The target is an HPr family phosphocarrier protein from a Planctomycetota bacterium.

Target sequence: MPVATGSDSLEMNNSNHIPTEPSLVRREVLVKNANGLHLLPCSLIARTVKEFDGTVKLFRGSQSANAKSIMDVIQLGAVCGTELVIEVEGHGASELMDRLEQLFADEFMTDR

Starting nanobody, numbered sequentially along the chain: EVQLVESGGGLVQAGGSLRLSCVASGIIDSDGLMAWYRQPPGNERDWVATIEGSKTKYADSVKGRFTVSRDNAKNTLYLQMNSLEPEDTATYYCWDYDEDIWGQGTLVTVSS

Predicted structure:
């Protein structure tokens, strides 16, 4: 068996020694829908992250947006073909990231 | 139950002006996010303008020509359209984020 002793699992089981820092997950996504991140995709993102107890940010290069703010996300100007980085910090970050990746993959289920 | 009704569309010569109204029947958040979209004949619905509280944003194609505003005493969203161009020909829809509802639309035809 590899030397990977399940230390990740054991570290979780040894919670007394685990840092108290929140989970942070980052993923790259591609804007694939023809009209880009206009108001409706931005609203779907905001609805998806609305109840998440943590932070969700989208990055276009050095420009960042709070994903809970529709107006911030629109300001990114992300057209079709734009690569973004999603950053989710908080409890349940991995699960929320999976949902967000699916939104981009499904092209936000737009009216088209 | 909230409904949105657009009005003010019609036939206008290029360079002319129109003001569209969107009257909400029911309770809506007076500081909530509302928007105007338009659908050119045979094309996709395109974002035009957004208002949230005192903040406004515009599509590049209408900046400087269109103004979105709101009269909360009348539960009415407005779109002032100046310097109209034939490319502005479309059915114009208002949208409310909180209720996720659309109006039935009002047709604007700009002739050259």

All structures and binding outcomes here are computed predictions, and none has been checked by experiment.

## Round 1: Leu33→His

Changing Leu33→His in the nanobody's first binding loop, CDR1, makes predicted binding weaker. Histidine puts a polar ring where a greasy side chain was. Neither version can be placed reliably on the target, so there are no contacts to explain the drop. The starting sequence remains the working design.

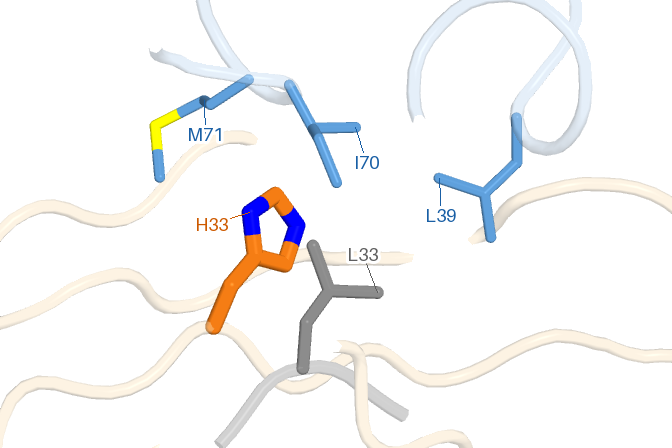
Leu33→His near target Leu39, Ile70 and Met71, with the old side chain in gray, the new one in orange and the target's residues in blue. In every panel, a dashed line is a polar contact in that particular model; the discussion ignores those that don't recur across predictions.

## Round 2: Ala35→Leu

With Ala35→Leu, also in CDR1, the nanobody is predicted to bind worse. Leucine needs much more room than alanine, but the binding position is still too uncertain to tell whether crowding is the cause. Ala35 stays.

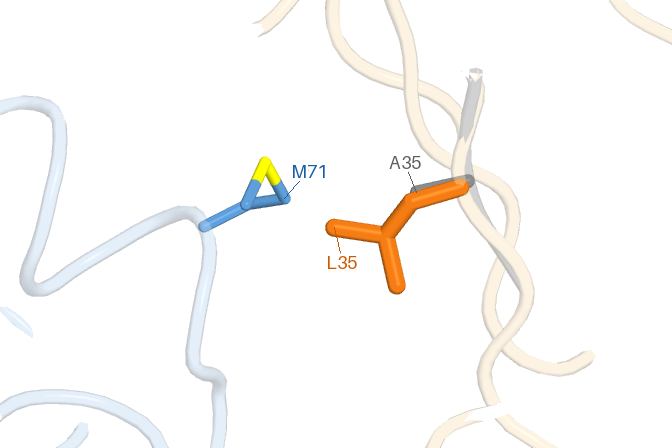
Ala35→Leu with target Met71, the old binder overlaid on the new pose.

## Round 3: Tyr97→Arg

In CDR3, Tyr97→Arg weakens predicted binding. An aromatic ring gives way to a long, positively charged side chain, and no dependable arrangement of the two proteins emerges. The working design keeps its tyrosine.

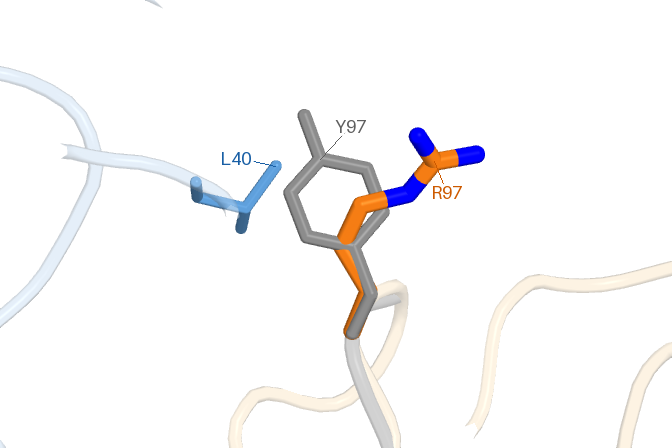
Tyr97→Arg with target Leu40, the old binder overlaid on the new pose.

## Round 4: Trp95→Ile

Predicted binding is weaker after Trp95→Ile, another CDR3 change. Isoleucine is hydrophobic too, but lacks tryptophan's broad, flat surface. That surface may matter, though neither model is certain enough to show how. Trp95 is retained.

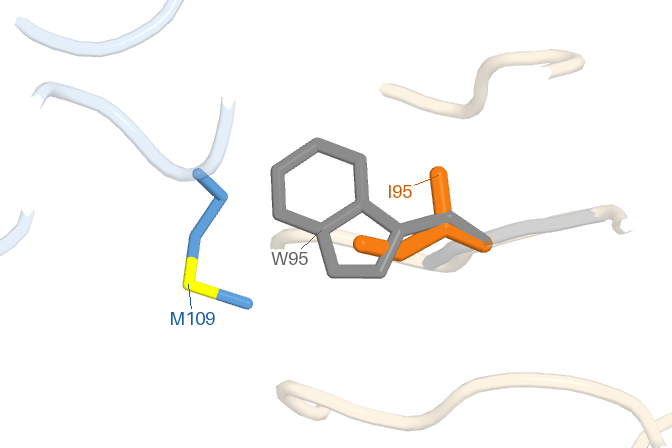
Trp95→Ile with target Met109, the old binder overlaid on the new pose.

## Round 5: Tyr97→Thr

The Tyr97→Thr variant is predicted to bind worse than the working design. Threonine preserves a hydroxyl group on a much shorter side chain. The complex remains unresolved, leaving the result unexplained, and the change is dropped.

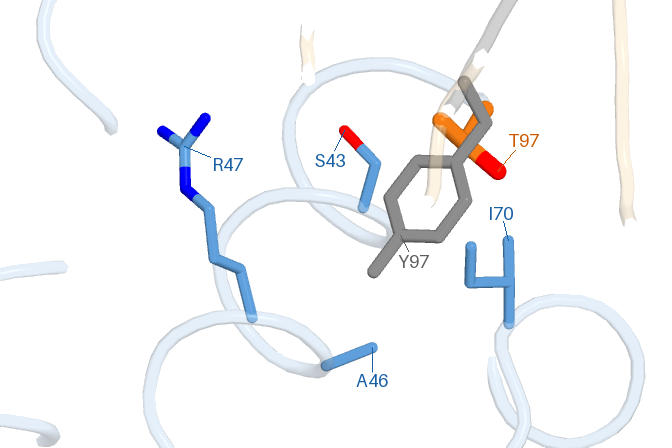
Tyr97→Thr beside target Ser43, Ala46, Arg47 and Ile70.

## Round 6: Tyr97→Gln

Tyr97→Gln gives weaker predicted binding. Glutamine offers reach and hydrogen bonding without a charge, yet the nanobody still has no well-defined place on the target. Tyrosine stays at this CDR3 position.

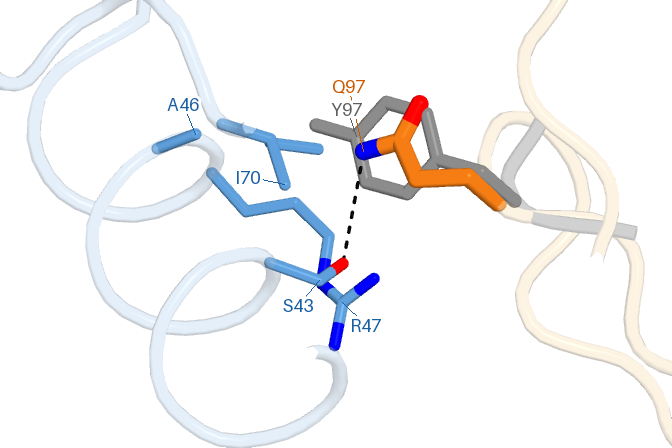
Tyr97→Gln with target Ser43, Ala46, Arg47 and Ile70.

## Round 7: Lys55→His

Moving to CDR2, Lys55→His lowers predicted binding. A flexible, positive side chain becomes a shorter, mostly neutral ring. There are no trustworthy contacts to compare, and the working design is still the starting sequence.

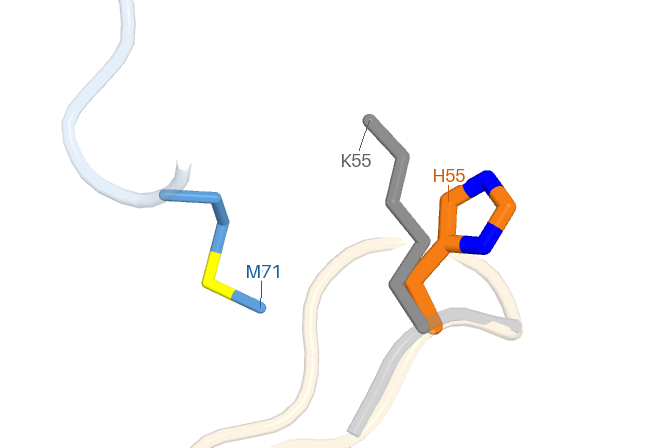
Lys55→His near target Met71.

## Round 8: Lys57→Glu

With Lys57→Glu in CDR2, predicted binding is stronger. The nanobody now takes up a credible position, in which Glu57 rests against the target's Met71 and forms a hydrogen bond with its Gln75, both helical residues.

A carboxylate is a natural partner for glutamine's amide. However, the lysine version offers no reliable structure for comparison, so we cannot say that this bond causes the gain. Glu57 joins the working design.

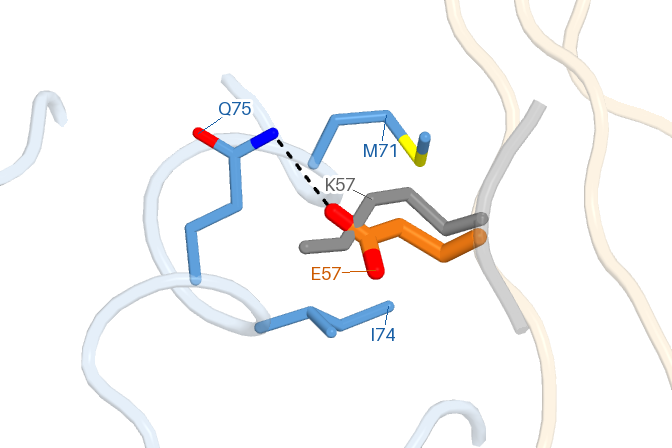
Lys57→Glu beside target Met71, Ile74 and Gln75.

## Round 9: Thr50→Ser

Trimming Thr50→Ser in CDR2 produces a nanobody that is predicted to bind worse. In the working design, Thr50 sits against the target's Leu39. Serine keeps the hydroxyl but lacks the methyl group, and the binding position becomes uncertain again. This suggests that the nonpolar part of threonine is what suits the neighboring leucine. The change is discarded.

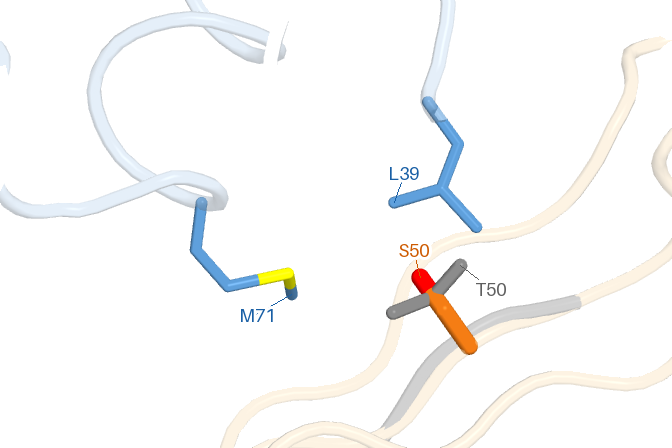
Thr50→Ser with target Leu39 and Met71, the variant overlaid on the earlier design's pose.

## Round 10: Trp95→Gln

Predicted binding is much weaker with Trp95→Gln. The CDR3 tryptophan lies across Leu39, Leu40 and Ser43 on a target helix, and with glutamine the complex can no longer be modelled with confidence.

A polar amide is probably a poor cover for exposed leucines. Since isoleucine also fared worse here, the ring's size and shape seem to count along with its hydrophobicity. Trp95 stays.

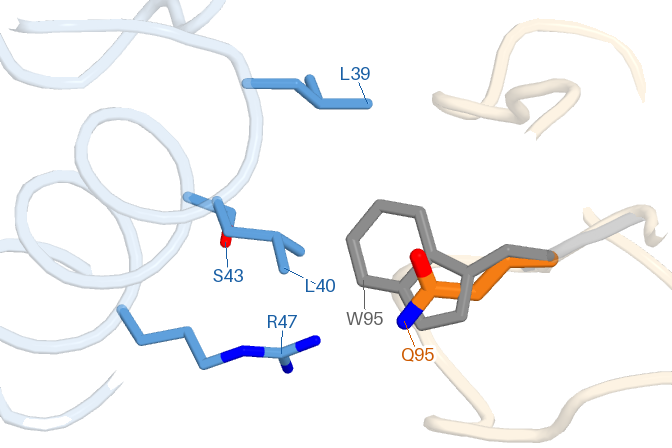
Trp95→Gln with target Leu39, Leu40, Ser43 and Arg47, the variant overlaid on the earlier design's pose.

## Round 11: Lys55→Asn

Lys55→Asn leaves the nanobody predicted to bind worse. The CDR2 lysine only grazes the target's Met71, yet the asparagine version has no dependable placement. So light a contact does not explain the result. Histidine was also a setback here, which may mean that lysine's length or charge helps indirectly. The working design keeps it.

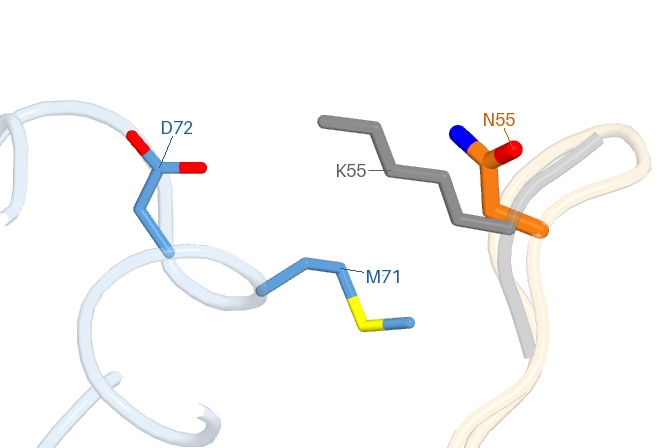
Lys55→Asn near target Met71 and Asp72.

## Round 12: Thr50→Val

Thr50→Val makes predicted binding much stronger. Where threonine touched the target's Leu39, valine meets both Leu39 and Met71. Elsewhere, the nanobody's framework residue Trp47 gains contact with target Ile74, while its Leu33 loses touch with Leu39.

Valine has nearly the same shape as threonine, with a methyl in place of the hydroxyl. Serine, threonine and valine thus form a series in which predicted binding improves as the side chain grows more hydrophobic. The likely reason is that a leucine and a methionine offer a hydroxyl little to bond with. Val50 is carried forward alongside Glu57.

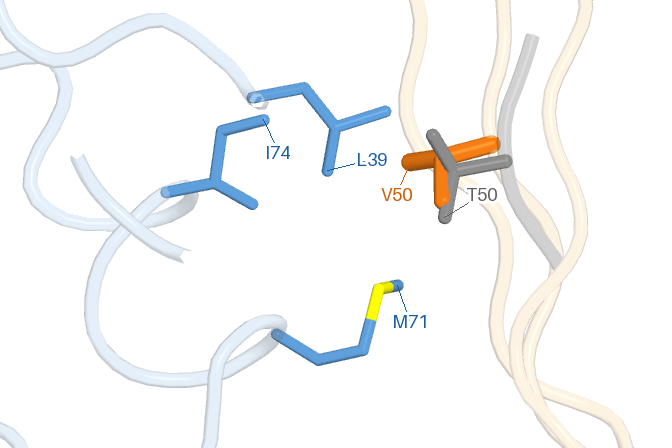
Thr50→Val among target Leu39, Met71 and Ile74.

## Round 13: Tyr97→Glu

After Tyr97→Glu, the nanobody is predicted to bind far better. Tyrosine lay against the target's Ser43, Arg47 and Ile70, with a backbone hydrogen bond to Arg47. Glutamate preserves that bond and the contact with Ser43 and Ile70, then adds a hydrogen bond to Ser43 and a salt bridge with Arg47. The nanobody's framework Tyr37 also settles against target His38, hydrogen bonding to it and to the backbone of Leu39.

A negative charge beside the arginine is the likely advantage. That fits the poorer predictions for arginine, threonine and even the similarly shaped glutamine, although those were tried in the starting sequence. Glu97 enters the working design.

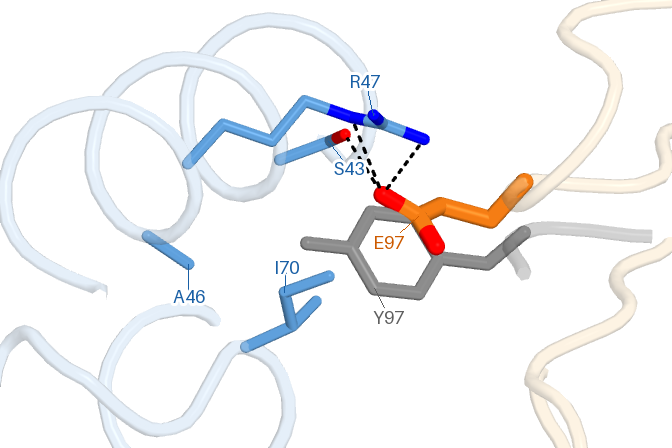
Tyr97→Glu beside target Ser43, Ala46, Arg47 and Ile70.

## Round 14: Val50→Trp

Enlarging Val50→Trp sharply weakens predicted binding. Valine fits against the target's Leu39 and Met71, whereas the tryptophan version cannot be positioned reliably. The large ring probably overfills the space, so the preference for hydrophobicity here appears to come with a size limit. Val50 stays.

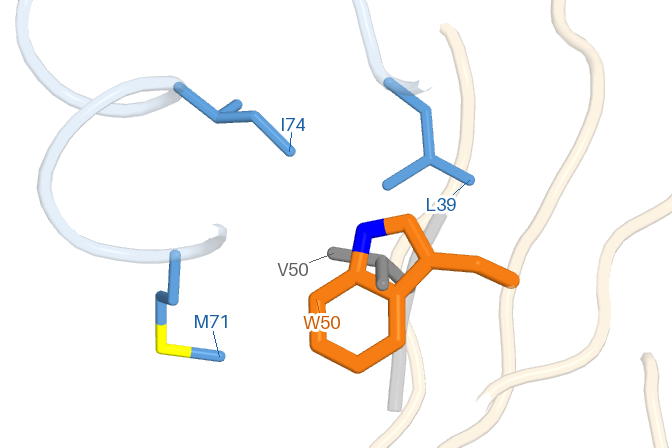
Val50→Trp with target Leu39, Met71 and Ile74.

## Round 15: Asp98→Arg

Asp98→Arg in CDR3 leaves predicted binding about the same. Both residues make a backbone hydrogen bond to the target's Arg47. Reversing a charge near an arginine might seem costly, but a bond through the backbone can survive a change of side chain, which probably explains the tolerance. With nothing gained, Asp98 remains.

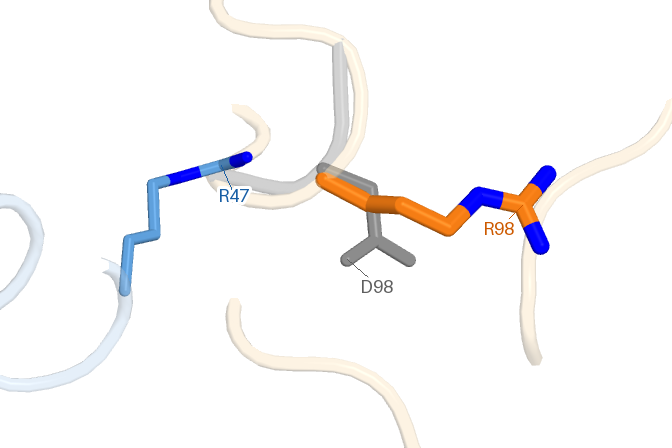
Asp98→Arg near target Arg47.

## Round 16: Glu97→Ser

Predicted binding falls steeply with Glu97→Ser. Serine holds on to the backbone hydrogen bond with target Arg47, but loses the salt bridge and the contacts with Ser43 and Ile70. The nanobody's Tyr37 also gives up its hold on His38 and its bond to the Leu39 backbone.

New contacts appear elsewhere: the nanobody's Asp29 forms a salt bridge with target Lys50, its Leu33 touches Leu39, and its Glu52 hydrogen bonds to Ser69. They apparently cannot make up for glutamate's reach and charge, and Glu97 is kept.

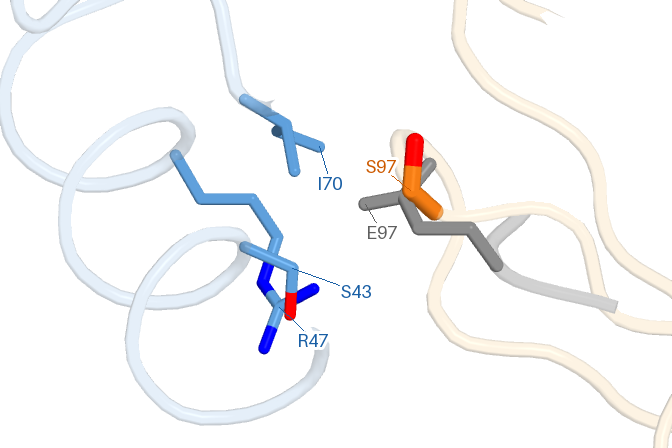
Glu97→Ser with target Ser43, Arg47 and Ile70.

## Round 17: Glu57→Lys

Restoring the original residue with Glu57→Lys makes little difference to predicted binding. Like glutamate, lysine touches the target's Met71 and Gln75 and hydrogen bonds to Gln75, whose amide can both donate and accept. Contact with Ile74 is lost, while the nanobody's Glu44 gains contact with target Asn35.

The advantage glutamate had in round 8 is no longer evident, perhaps because Val50 and Glu97 now hold the interface in place. The working design keeps Glu57.

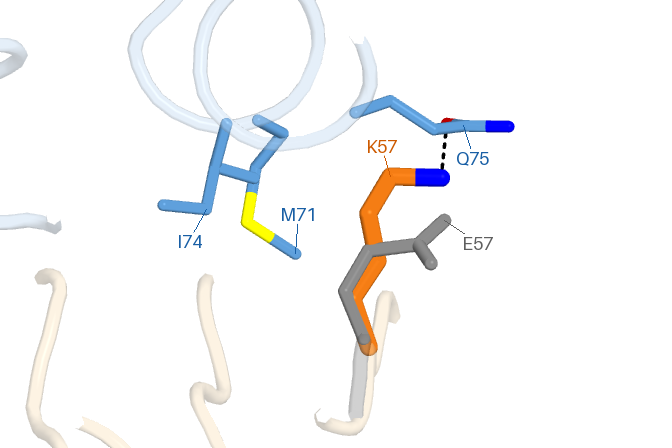
Glu57→Lys beside target Met71, Ile74 and Gln75.

## Round 18: Glu52→Met

The CDR2 change Glu52→Met is predicted to bind much worse. Glutamate touched the target's Met71, and methionine extends this to Leu39 and Ile70, but the whole nanobody shifts. Its Trp47 and Val50 now reach target Leu40, and its Glu57 hydrogen bonds to His38. Meanwhile, its Leu33 leaves Ile70 and its Tyr37 loses His38.

The new hydrophobic side chain may draw the nanobody into a less favorable arrangement, so that extra local contact costs more than it brings. Glu52 stays.

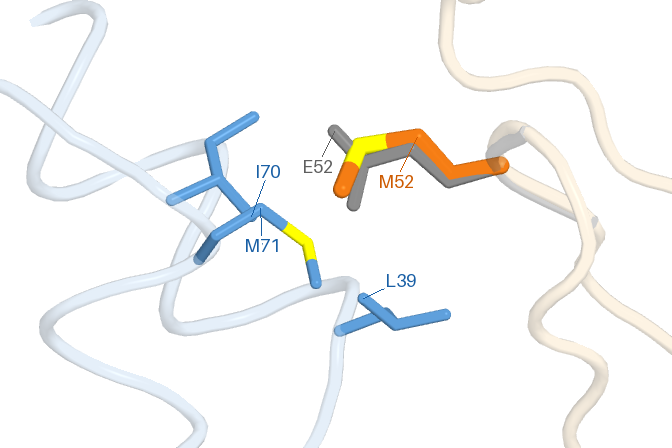
Glu52→Met with target Leu39, Ile70 and Met71, the old binder overlaid on the new pose.

## Round 19: Glu57→Ala

With Glu57→Ala, predicted binding is essentially unchanged. Glutamate lay against the target's Met71, Ile74 and Gln75, while alanine just brushes them and makes no hydrogen bond to Gln75. Acidic, basic and small residues all perform similarly here, suggesting that this bond contributes little in the current design. Glu57 is retained.

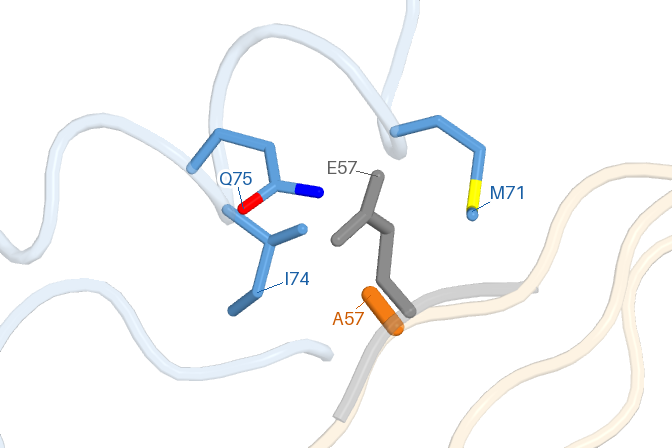
Glu57→Ala near target Met71, Ile74 and Gln75.

## What this target wants from a binder

The best design overall carries Thr50→Val, Lys57→Glu and Tyr97→Glu. It is predicted to bind far better than the starting nanobody, and its interface is modelled with confidence.

Final sequence: EVQLVESGGGLVQAGGSLRLSCVASGIIDSDGLMAWYRQPPGNERDWVAVIEGSKTEYADSVKGRFTVSRDNAKNTLYLQMNSLEPEDTATYYCWDEDEDIWGQGTLVTVSS

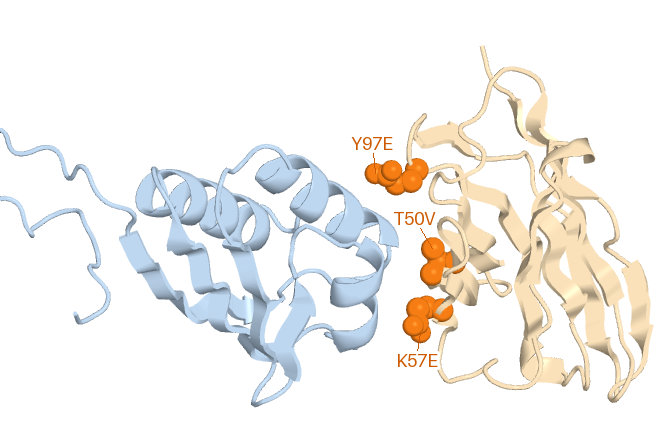
The final complex, with the target in pale blue, the binder in pale orange and the side chains that differ from the start as orange spheres.

The predictions favor close-fitting cover for the target's hydrophobic helical patch of Leu39, Leu40, Ile70, Met71 and Ile74. Binder position 50 does best with a compact hydrophobic residue, valine, against Leu39 and Met71. Position 95 favors tryptophan's broad ring over Leu39 and Leu40. Around them, the binder's Leu33 meets Ile70, Trp47 meets His38, Leu39 and Ile74, and Trp102 meets Leu40.

Beside that patch, the predictions favor glutamate at binder position 97, where it pairs with target Arg47 and hydrogen bonds to Ser43. The binder's Tyr37 adds hydrogen bonds to His38 in a target loop and to the backbone of Leu39 and Leu40. It was never changed directly, but it loses His38 in both Glu97→Ser and Glu52→Met, each a large predicted setback.

Binder positions 57 and 98 look tolerant once the rest is in place. The changes to avoid, on these predictions, are a polar or bulky residue at 50, a smaller side chain at 95, a short, neutral or positive one at 97, and methionine at 52. Leu33, Ala35 and Lys55 also fared better than the replacements tried, for reasons the contacts leave open.